# A nanobody against a PemK/MazF family toxin

The target is a PemK/MazF family toxin from a type II toxin-antitoxin system of Leuconostoc. The binding site spans a helix near the C-terminus, the strands beside it and nearby loops. All structures and binding outcomes here come from prediction, not from experiment.

Target sequence: MRDEQVPEMKIYTVDIPYEDIPGSKYRPALVIGMRNGYINVLKITKEHDEKSKAIQDIYYKIEEWQEAGLKVQSYVDCHRTYNVSQDYILRNQPKGELTSKDKTKLFAFVHKLLKAGKIK

Starting nanobody: EVQLVESGGGLVQAGGSLRLSCAASGSIFRFAPVGWYRQAPGKQRVVVASITSDGSTEYSNSVKGRFTISRDNAKNTVYLQMNSLKPEDTAVYYCWLGRLLQPAYWGQGTQVTVSS

In silico complex, binder last:
């Protein structure tokens, strides 16, 4: 996949490893770019209220999740990125895409977190 | 992916004006912060000005009151109006476009030379 073909800001259903235990789960993820031959994504999750305050502060609450193709109130987990194969993205269709409102707010949210040193 | 192309640089006398433009390809421009850095000969690349998607601006102290950053989201373009130019403003000017947890996109740069 050439850099200009990366489906930036599209949402795919992808296999994302668990952070603390073995295994993985298919879940929505937001494409944010390509690096070192891999498509980079942010995890989208419905599991917000059970997290610590520190974790909740780095979850972006999607306001127009239905319009984005999500089935329930969902959050963009902004604390780390995950790698997805290019072949997987090429062979699959996006689940959806964030609305313009949520794209604008997500960029502002991430910028604020970076300035505050809460994410890298 | 996004490409950034700067234009509008050149040679100008001190006290003069130039307007730099930077056109971005792709679909993320209108959501992302965008701005300008410059690099003078033998110096590190330093911030000049930035503008968020909602129009909030920041300027380095050396250019406040003389330079104005603006953006046109319909044209995927950011501008830098440079007035009251000084020889100290001589540099290669680079535009940049912010990303989500990724290195910024950078242009190739445009030379601005201010003669005394």
């Amino acid at each position: 996949m050439r850099d200009e073909q990366v489906p930036e800001m599209k949402i795919y259903t992808v296999d994302i490893p668990y952070e603390d235990i073995p295994g993985s789960k298919y879940r929505p993820a937001l494409v944010i770019g390509m690096r070192n031959g891999y498509i980079n994504v942010l995890k989208i999750t419905k599991e917000h209220d059970e997290k610590s305050k520190a974790i909740q502060d780095i979850y972006y609450k999607i306001e127009e999740w239905q319009e984005a193709g999500l089935k329930v109130q969902s959050y963009v987990d902004c604390h780390r990125t995950y790698n997805v194969s290019q072949d997987y993205i090429l062979r699959n269709q996006p689940k959806g895409e964030l609305t313009s409102k949520d794209k604008t707010k997500l960029f502002a949210f991430v910028h604020k977190l970076l300035k505050a040193g809460k994410i890298k | 992916e996004v490409q950034l192309v700067e234009s509008g640089g050149g040679l100008v006398q001190a006290g003069g004006s130039l307007r730099l433009s930077c056109a971005a390809s792709g679909s993320i421009f209108r959501f992302a912060p965008v701005g300008w850095y410059r690099q003078a000969p033998g110096k590190q690349r330093v911030v000049v000005a930035s503008i968020t998607s909602d129009g909030s601006t920041e300027y380095s102290n050396s250019v406040k009151g003389r330079f104005t950053i603006s953006r046109d989201n319909a044209k995927n373009t950011v501008y830098l109006q440079m007035n009251s130019l000084k020889p100290e403003d001589t540099a290669v000017y680079y535009c940049w476009l912010g990303r989500l947890l990724q290195p910024a996109y950078w242009g190739q740069g445009t030379q601005v030379t201010v003669s005394s």

Residues are numbered sequentially along each chain, without an antibody numbering scheme. Each step mutates the binder and is compared with the parent sequence, the best design up to that point.

## CDR1 and CDR3 across the helix and strands

Adding R30→S and F31→I to CDR1 is expected to make binding weaker. In the parent, binder R30 hydrogen-bonds to target S100, while binder F31 lies against target S100, K103, T104 and F107. The serine finds no steady partner, and the isoleucine reaches target M9 but leaves S100 and T104. Either loss could be responsible.

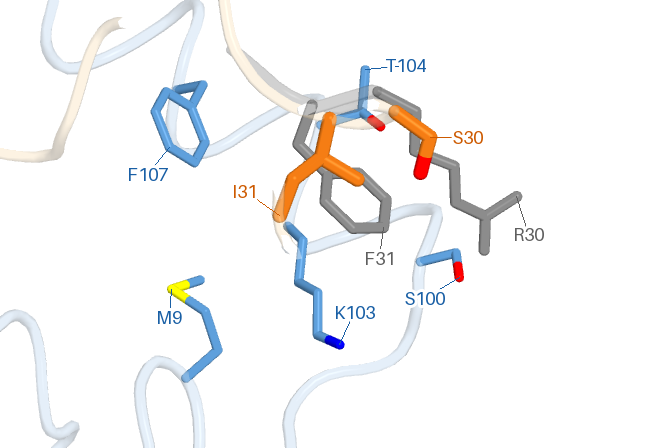
R30→S and F31→I near target M9, S100, K103, T104 and F107, with old side chains gray, new ones orange and target residues blue. The close-ups each come from a single predicted structure, whose polar contacts are dashed; the discussion ignores those that don't recur across predictions.

The next step, I28→L in CDR1 with P103→Y in CDR3, is predicted to give looser binding than the parent. The leucine keeps the isoleucine's contact with target E8 and adds M9 and F107. The tyrosine, however, gives up the proline's contact with target R35 and settles nowhere else. Extra contacts in one loop need not improve the whole.

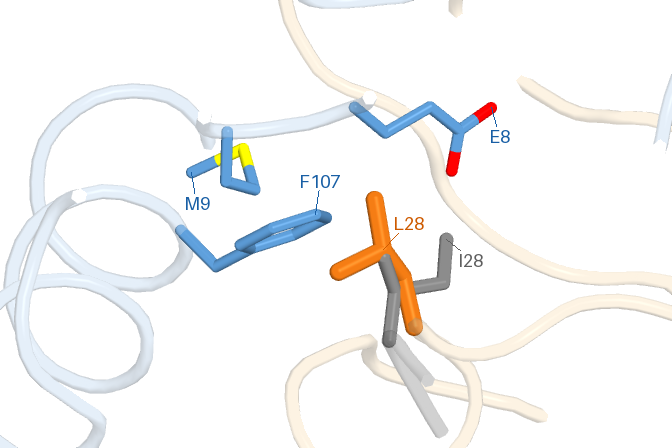
I28→L beside target E8, M9 and F107.

For F31→P with P103→R, the predicted verdict is strongly unfavorable. Proline covers only target K103 and F107, less of the helix than phenylalanine does. The new arginine makes no lasting contact, perhaps because nearby target R35 is also positive. The salt bridge from binder E58 to target K115 disappears too.

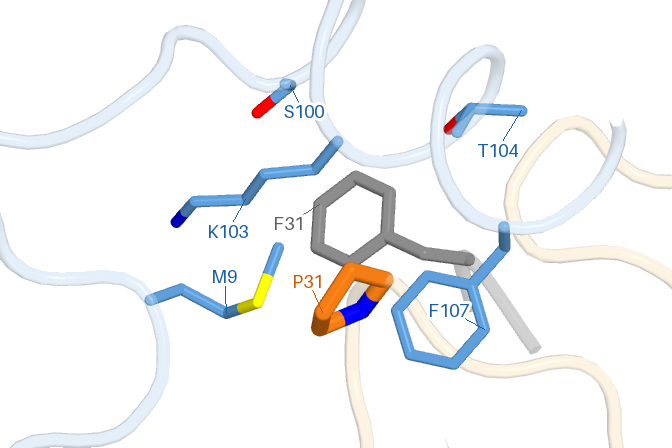
F31→P with target M9, S100, K103, T104 and F107.

Q102→R alone, in CDR3, appears unfavorable to predicted binding. The glutamine rests on target I32 and N40. Arginine keeps I32 and hydrogen-bonds to N40 and the backbone of target M34, but it also presses against target R35. In this pose, repulsion between like charges may outweigh the new bonds.

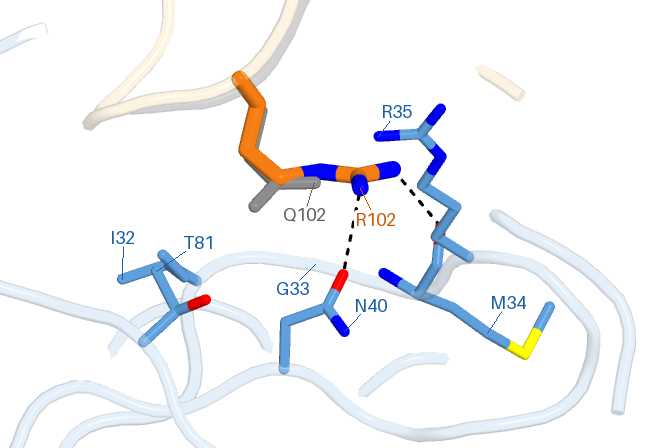
Q102→R among target I32, G33, M34, R35 and N40.

F31→Y with R99→M is predicted to weaken binding. Tyrosine preserves the ring's contacts and hydrogen-bonds to target S100, while binder R30 loses its own bond to that serine. In CDR3, methionine settles on target I32 and F107, which the arginine only grazes, but binder Y105 loses its hydrogen bond to target E8. These exchanges do not reveal which mutation costs more.

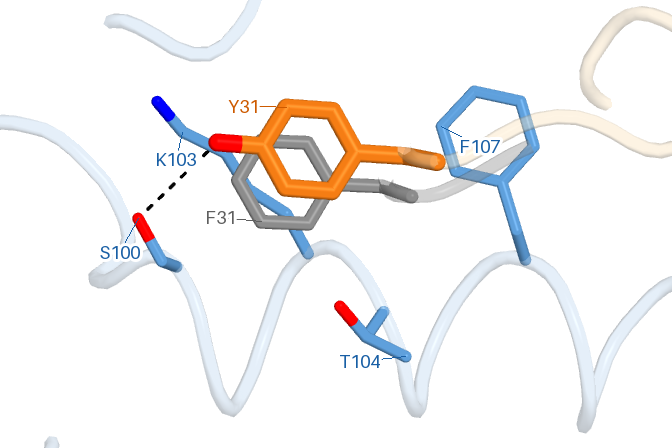
F31→Y against target S100, K103, T104 and F107.

## CDR2 and the neighboring loops

With S53→G in CDR2 and Q102→R together, modelled engagement improves over the parent. Binder position 53 only brushes target T104, as either serine or glycine. Binder R102 again hydrogen-bonds to target N40 and the M34 backbone, but now lies on I32 and G33 without crowding R35. Binder P33 also gains target F107 and H111.

Since Q102→R alone is predicted to hurt, the glycine makes the difference here, possibly by letting the binder seat differently. Its effect without the arginine is untested. Both mutations enter the parent sequence.

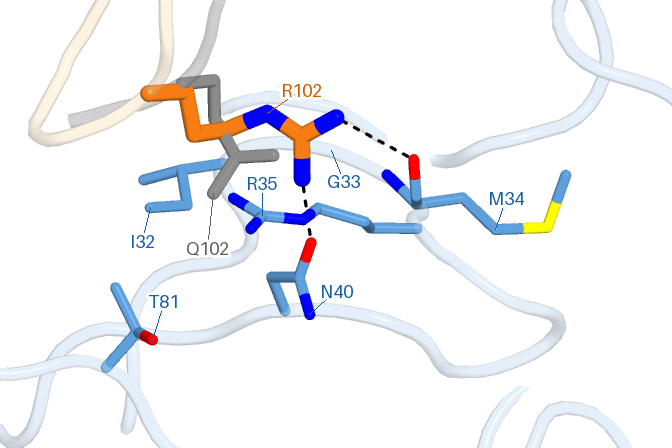
Q102→R with target I32, G33, M34, R35 and N40.

Adding A32→S to CDR1 is expected to make little difference to binding. Both small side chains touch target F107, and the hydroxyl finds no hydrogen-bond partner on the target. The parent keeps its alanine.

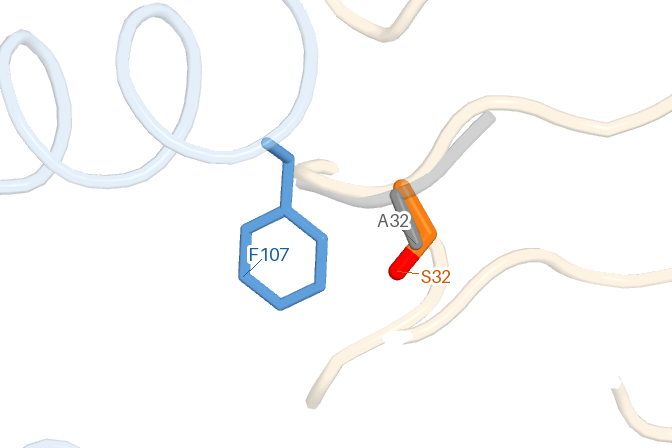
A32→S beside target F107.

G98→R with L100→T, both in CDR3, is predicted to give far looser binding than the parent. Binder L100 fills a hydrophobic patch formed by target M9, I32, L106, F107 and V110, whereas the shorter, more polar threonine reaches only I32 and F107. Arginine adds bulk against target H111 and L114 where glycine merely skims F107. An underfilled patch and a crowded loop are both plausible causes.

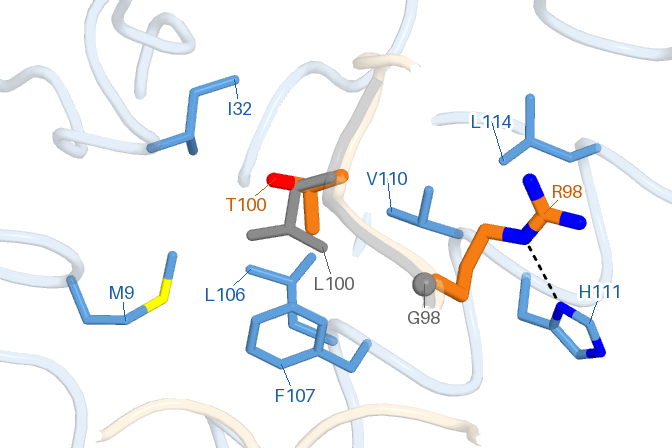
L100→T and G98→R with target M9, I32, L106, F107, V110, H111 and L114.

For E58→K in CDR2, the computed verdict is unfavorable. The glutamate forms a salt bridge with target K115, and lysine replaces that attraction with two neighboring positive charges. This single mutation suggests that the charge pairing matters.

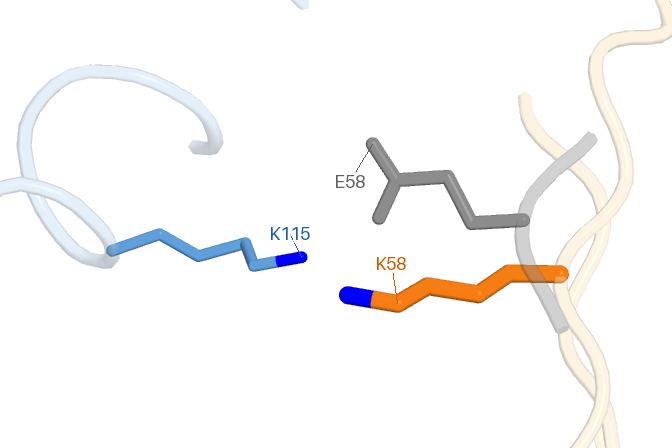
E58→K near target K115.

L101→F in CDR3 seems to work against predicted binding. The leucine sits among target L42, C78, R80, T81 and I119. Phenylalanine leaves R80 and adds I32 and V110, while binder R102 loses target I32. The rigid ring may displace its neighbor, though the contacts alone do not settle this.

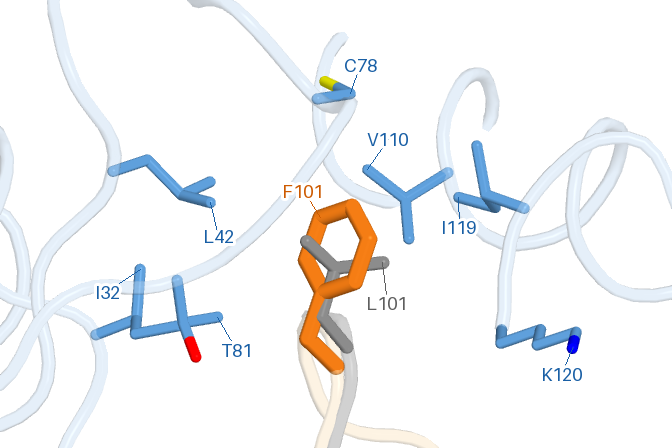
L101→F among target I32, L42, C78, T81, V110 and I119.

## The helix face and the strand edge

R30→K with P33→A, in CDR1, is predicted to leave binding about unchanged. In this parent, binder R30 only grazes target S100 and T104, so little is lost when lysine makes no steady contact. Alanine retains the proline's contact with target H111, though not F107. Neither mutation is kept.

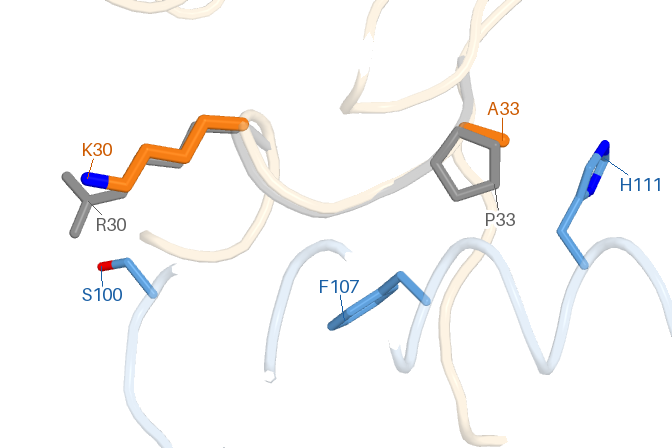
P33→A and R30→K with target S100, F107 and H111.

With P33→E, modelled engagement falls far below the parent's. Glutamate hydrogen-bonds to target H111 but gives up the proline's packing on F107 and H111. Alanine also loses F107 with little apparent cost, so the likelier problem is placing a carboxylate against a largely nonpolar face, where one hydrogen bond may not repay the loss of surrounding water.

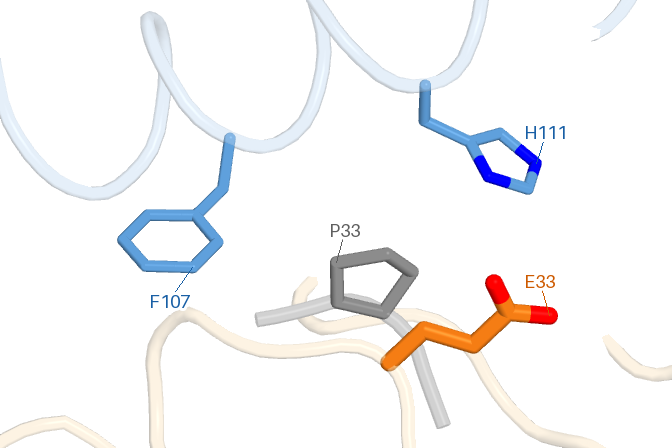
P33→E beside target F107 and H111.

Adding P103→D to CDR3 is expected to make binding tighter. The proline now has only a glancing contact with target R35, whereas aspartate forms a salt bridge with it. Binder L101 shifts as well, leaving target L42, C78 and T81 for I32 and R35, and bonding to R35 through its backbone. Tyrosine and arginine found no partner from this position, which points to complementary charge as the advantage. The aspartate joins the parent sequence.

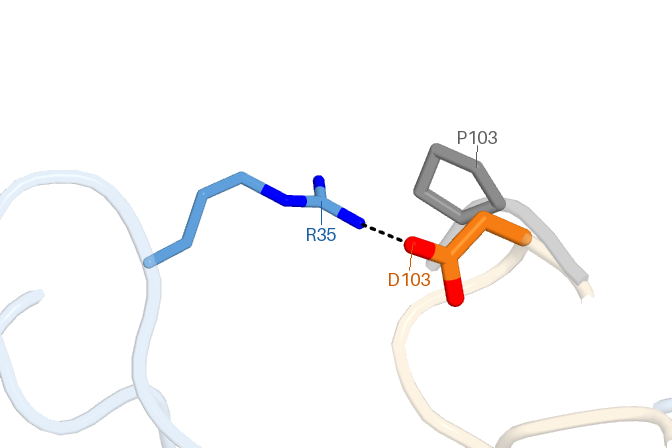
P103→D beside target R35.

T52→N in CDR2 is probably indistinguishable from the parent in predicted binding. Threonine rests on target A108, while asparagine only brushes A108 and H111. This contact appears to contribute little, and the threonine stays.

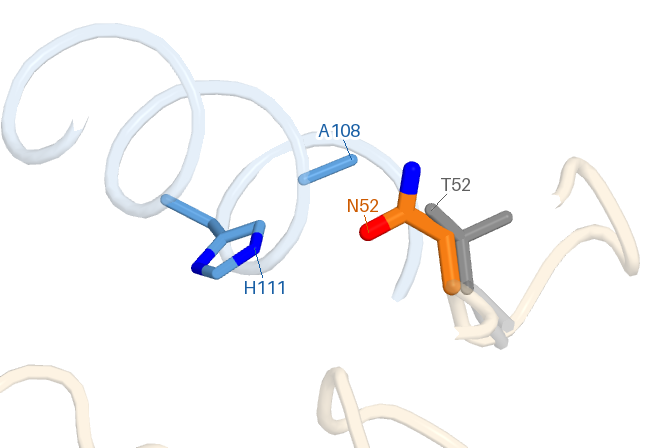
T52→N near target A108 and H111.

For I28→K with L100→Y, the predicted verdict is strongly unfavorable. Lysine keeps the contact with target E8 and adds a salt bridge to it. Tyrosine, however, leaves most of the leucine's hydrophobic patch, lying on target E8, I32 and G33 and hydrogen-bonding to D3. Binder L101 also loses its hold on target R35. The vacated patch is a likely cause, although the mutations are not tested separately.

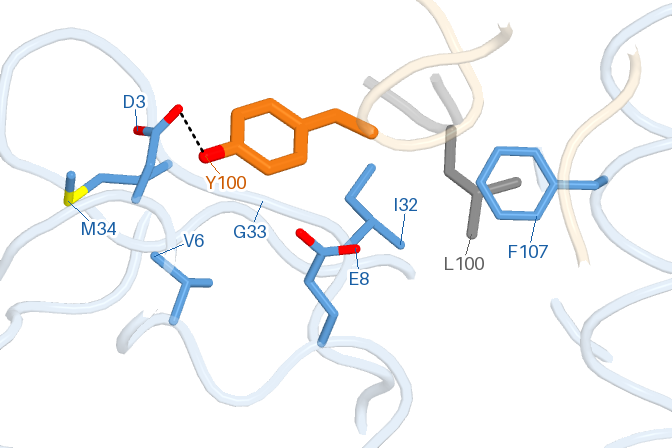
L100→Y with target D3, E8, I32, G33 and F107.

F31→M with G98→H appears highly unfavorable to predicted binding. Methionine keeps target K103 and F107 but loses the ring's contacts with S100 and T104. Histidine, in place of a glycine that hardly meets the target, lies against target V110, H111 and L114. As with arginine at this position, added bulk accompanies a large drop, but again a second mutation could share the blame.

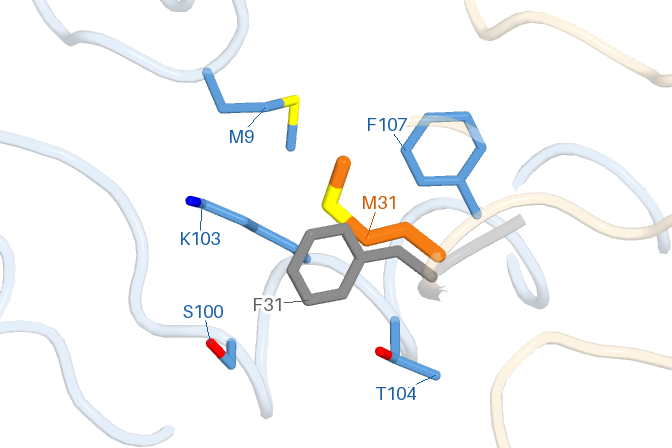
F31→M with target M9, S100, K103, T104 and F107.

P33→V is predicted to strengthen binding. Valine retains target H111 and loses F107, and binder D54 gains a contact with target T104. Alanine makes the same direct contact, so contacts alone do not explain the gain. A compact, branched, nonpolar side chain may simply fit this face better. The mutation is kept.

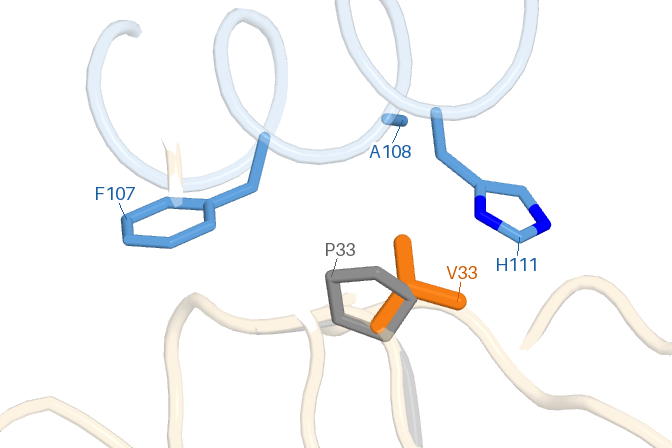
P33→V with target F107, A108 and H111.

## The assembled interface

The best design carries P33→V, S53→G, Q102→R and P103→D. It is predicted to bind far better than the starting nanobody, with a confidently modelled interface.

Final nanobody: EVQLVESGGGLVQAGGSLRLSCAASGSIFRFAVVGWYRQAPGKQRVVVASITGDGSTEYSNSVKGRFTISRDNAKNTVYLQMNSLKPEDTAVYYCWLGRLLRDAYWGQGTQVTVSS

In this model, CDR3 sits differently than in the earlier steps. Binder L101 lies along target I32, G33, R35 and N40. Binder R102 now rests on target L114, I119 and K120 and hydrogen-bonds to the backbones of C78 and K120.

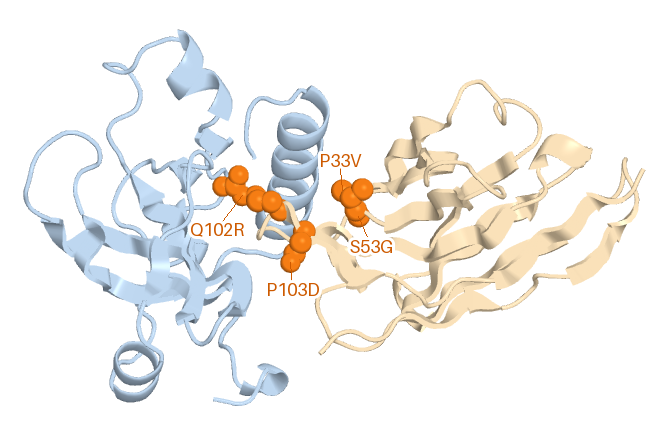
The final complex, with the target pale blue, the binder pale orange and side chains that differ from the start as orange spheres.

## What this target wants from a binder

The predictions favor a nonpolar center. Binder L100 fills the patch around target M9, I32, L106, F107 and V110, and binder F31 covers the helix at target K103 and F107. Every replacement of either fares worse, though always alongside another mutation. Binder position 33 favors a compact nonpolar residue against target H111, with valine the best tried, and binder position 101 favors leucine over phenylalanine.

Around this center, the predictions favor acids facing the target's basic residues: binder E58 opposite target K115, and binder D103 opposite target R35. Binder R102 is favored when accompanied by G53, while conservative changes at binder positions 32 and 52 matter little.

The models argue against positive charge close to target K115 or R35, a carboxylate at binder position 33 and, more tentatively, bulk in place of binder G98. New hydrogen bonds or salt bridges do not rescue predicted binding in the steps that give up the central packing.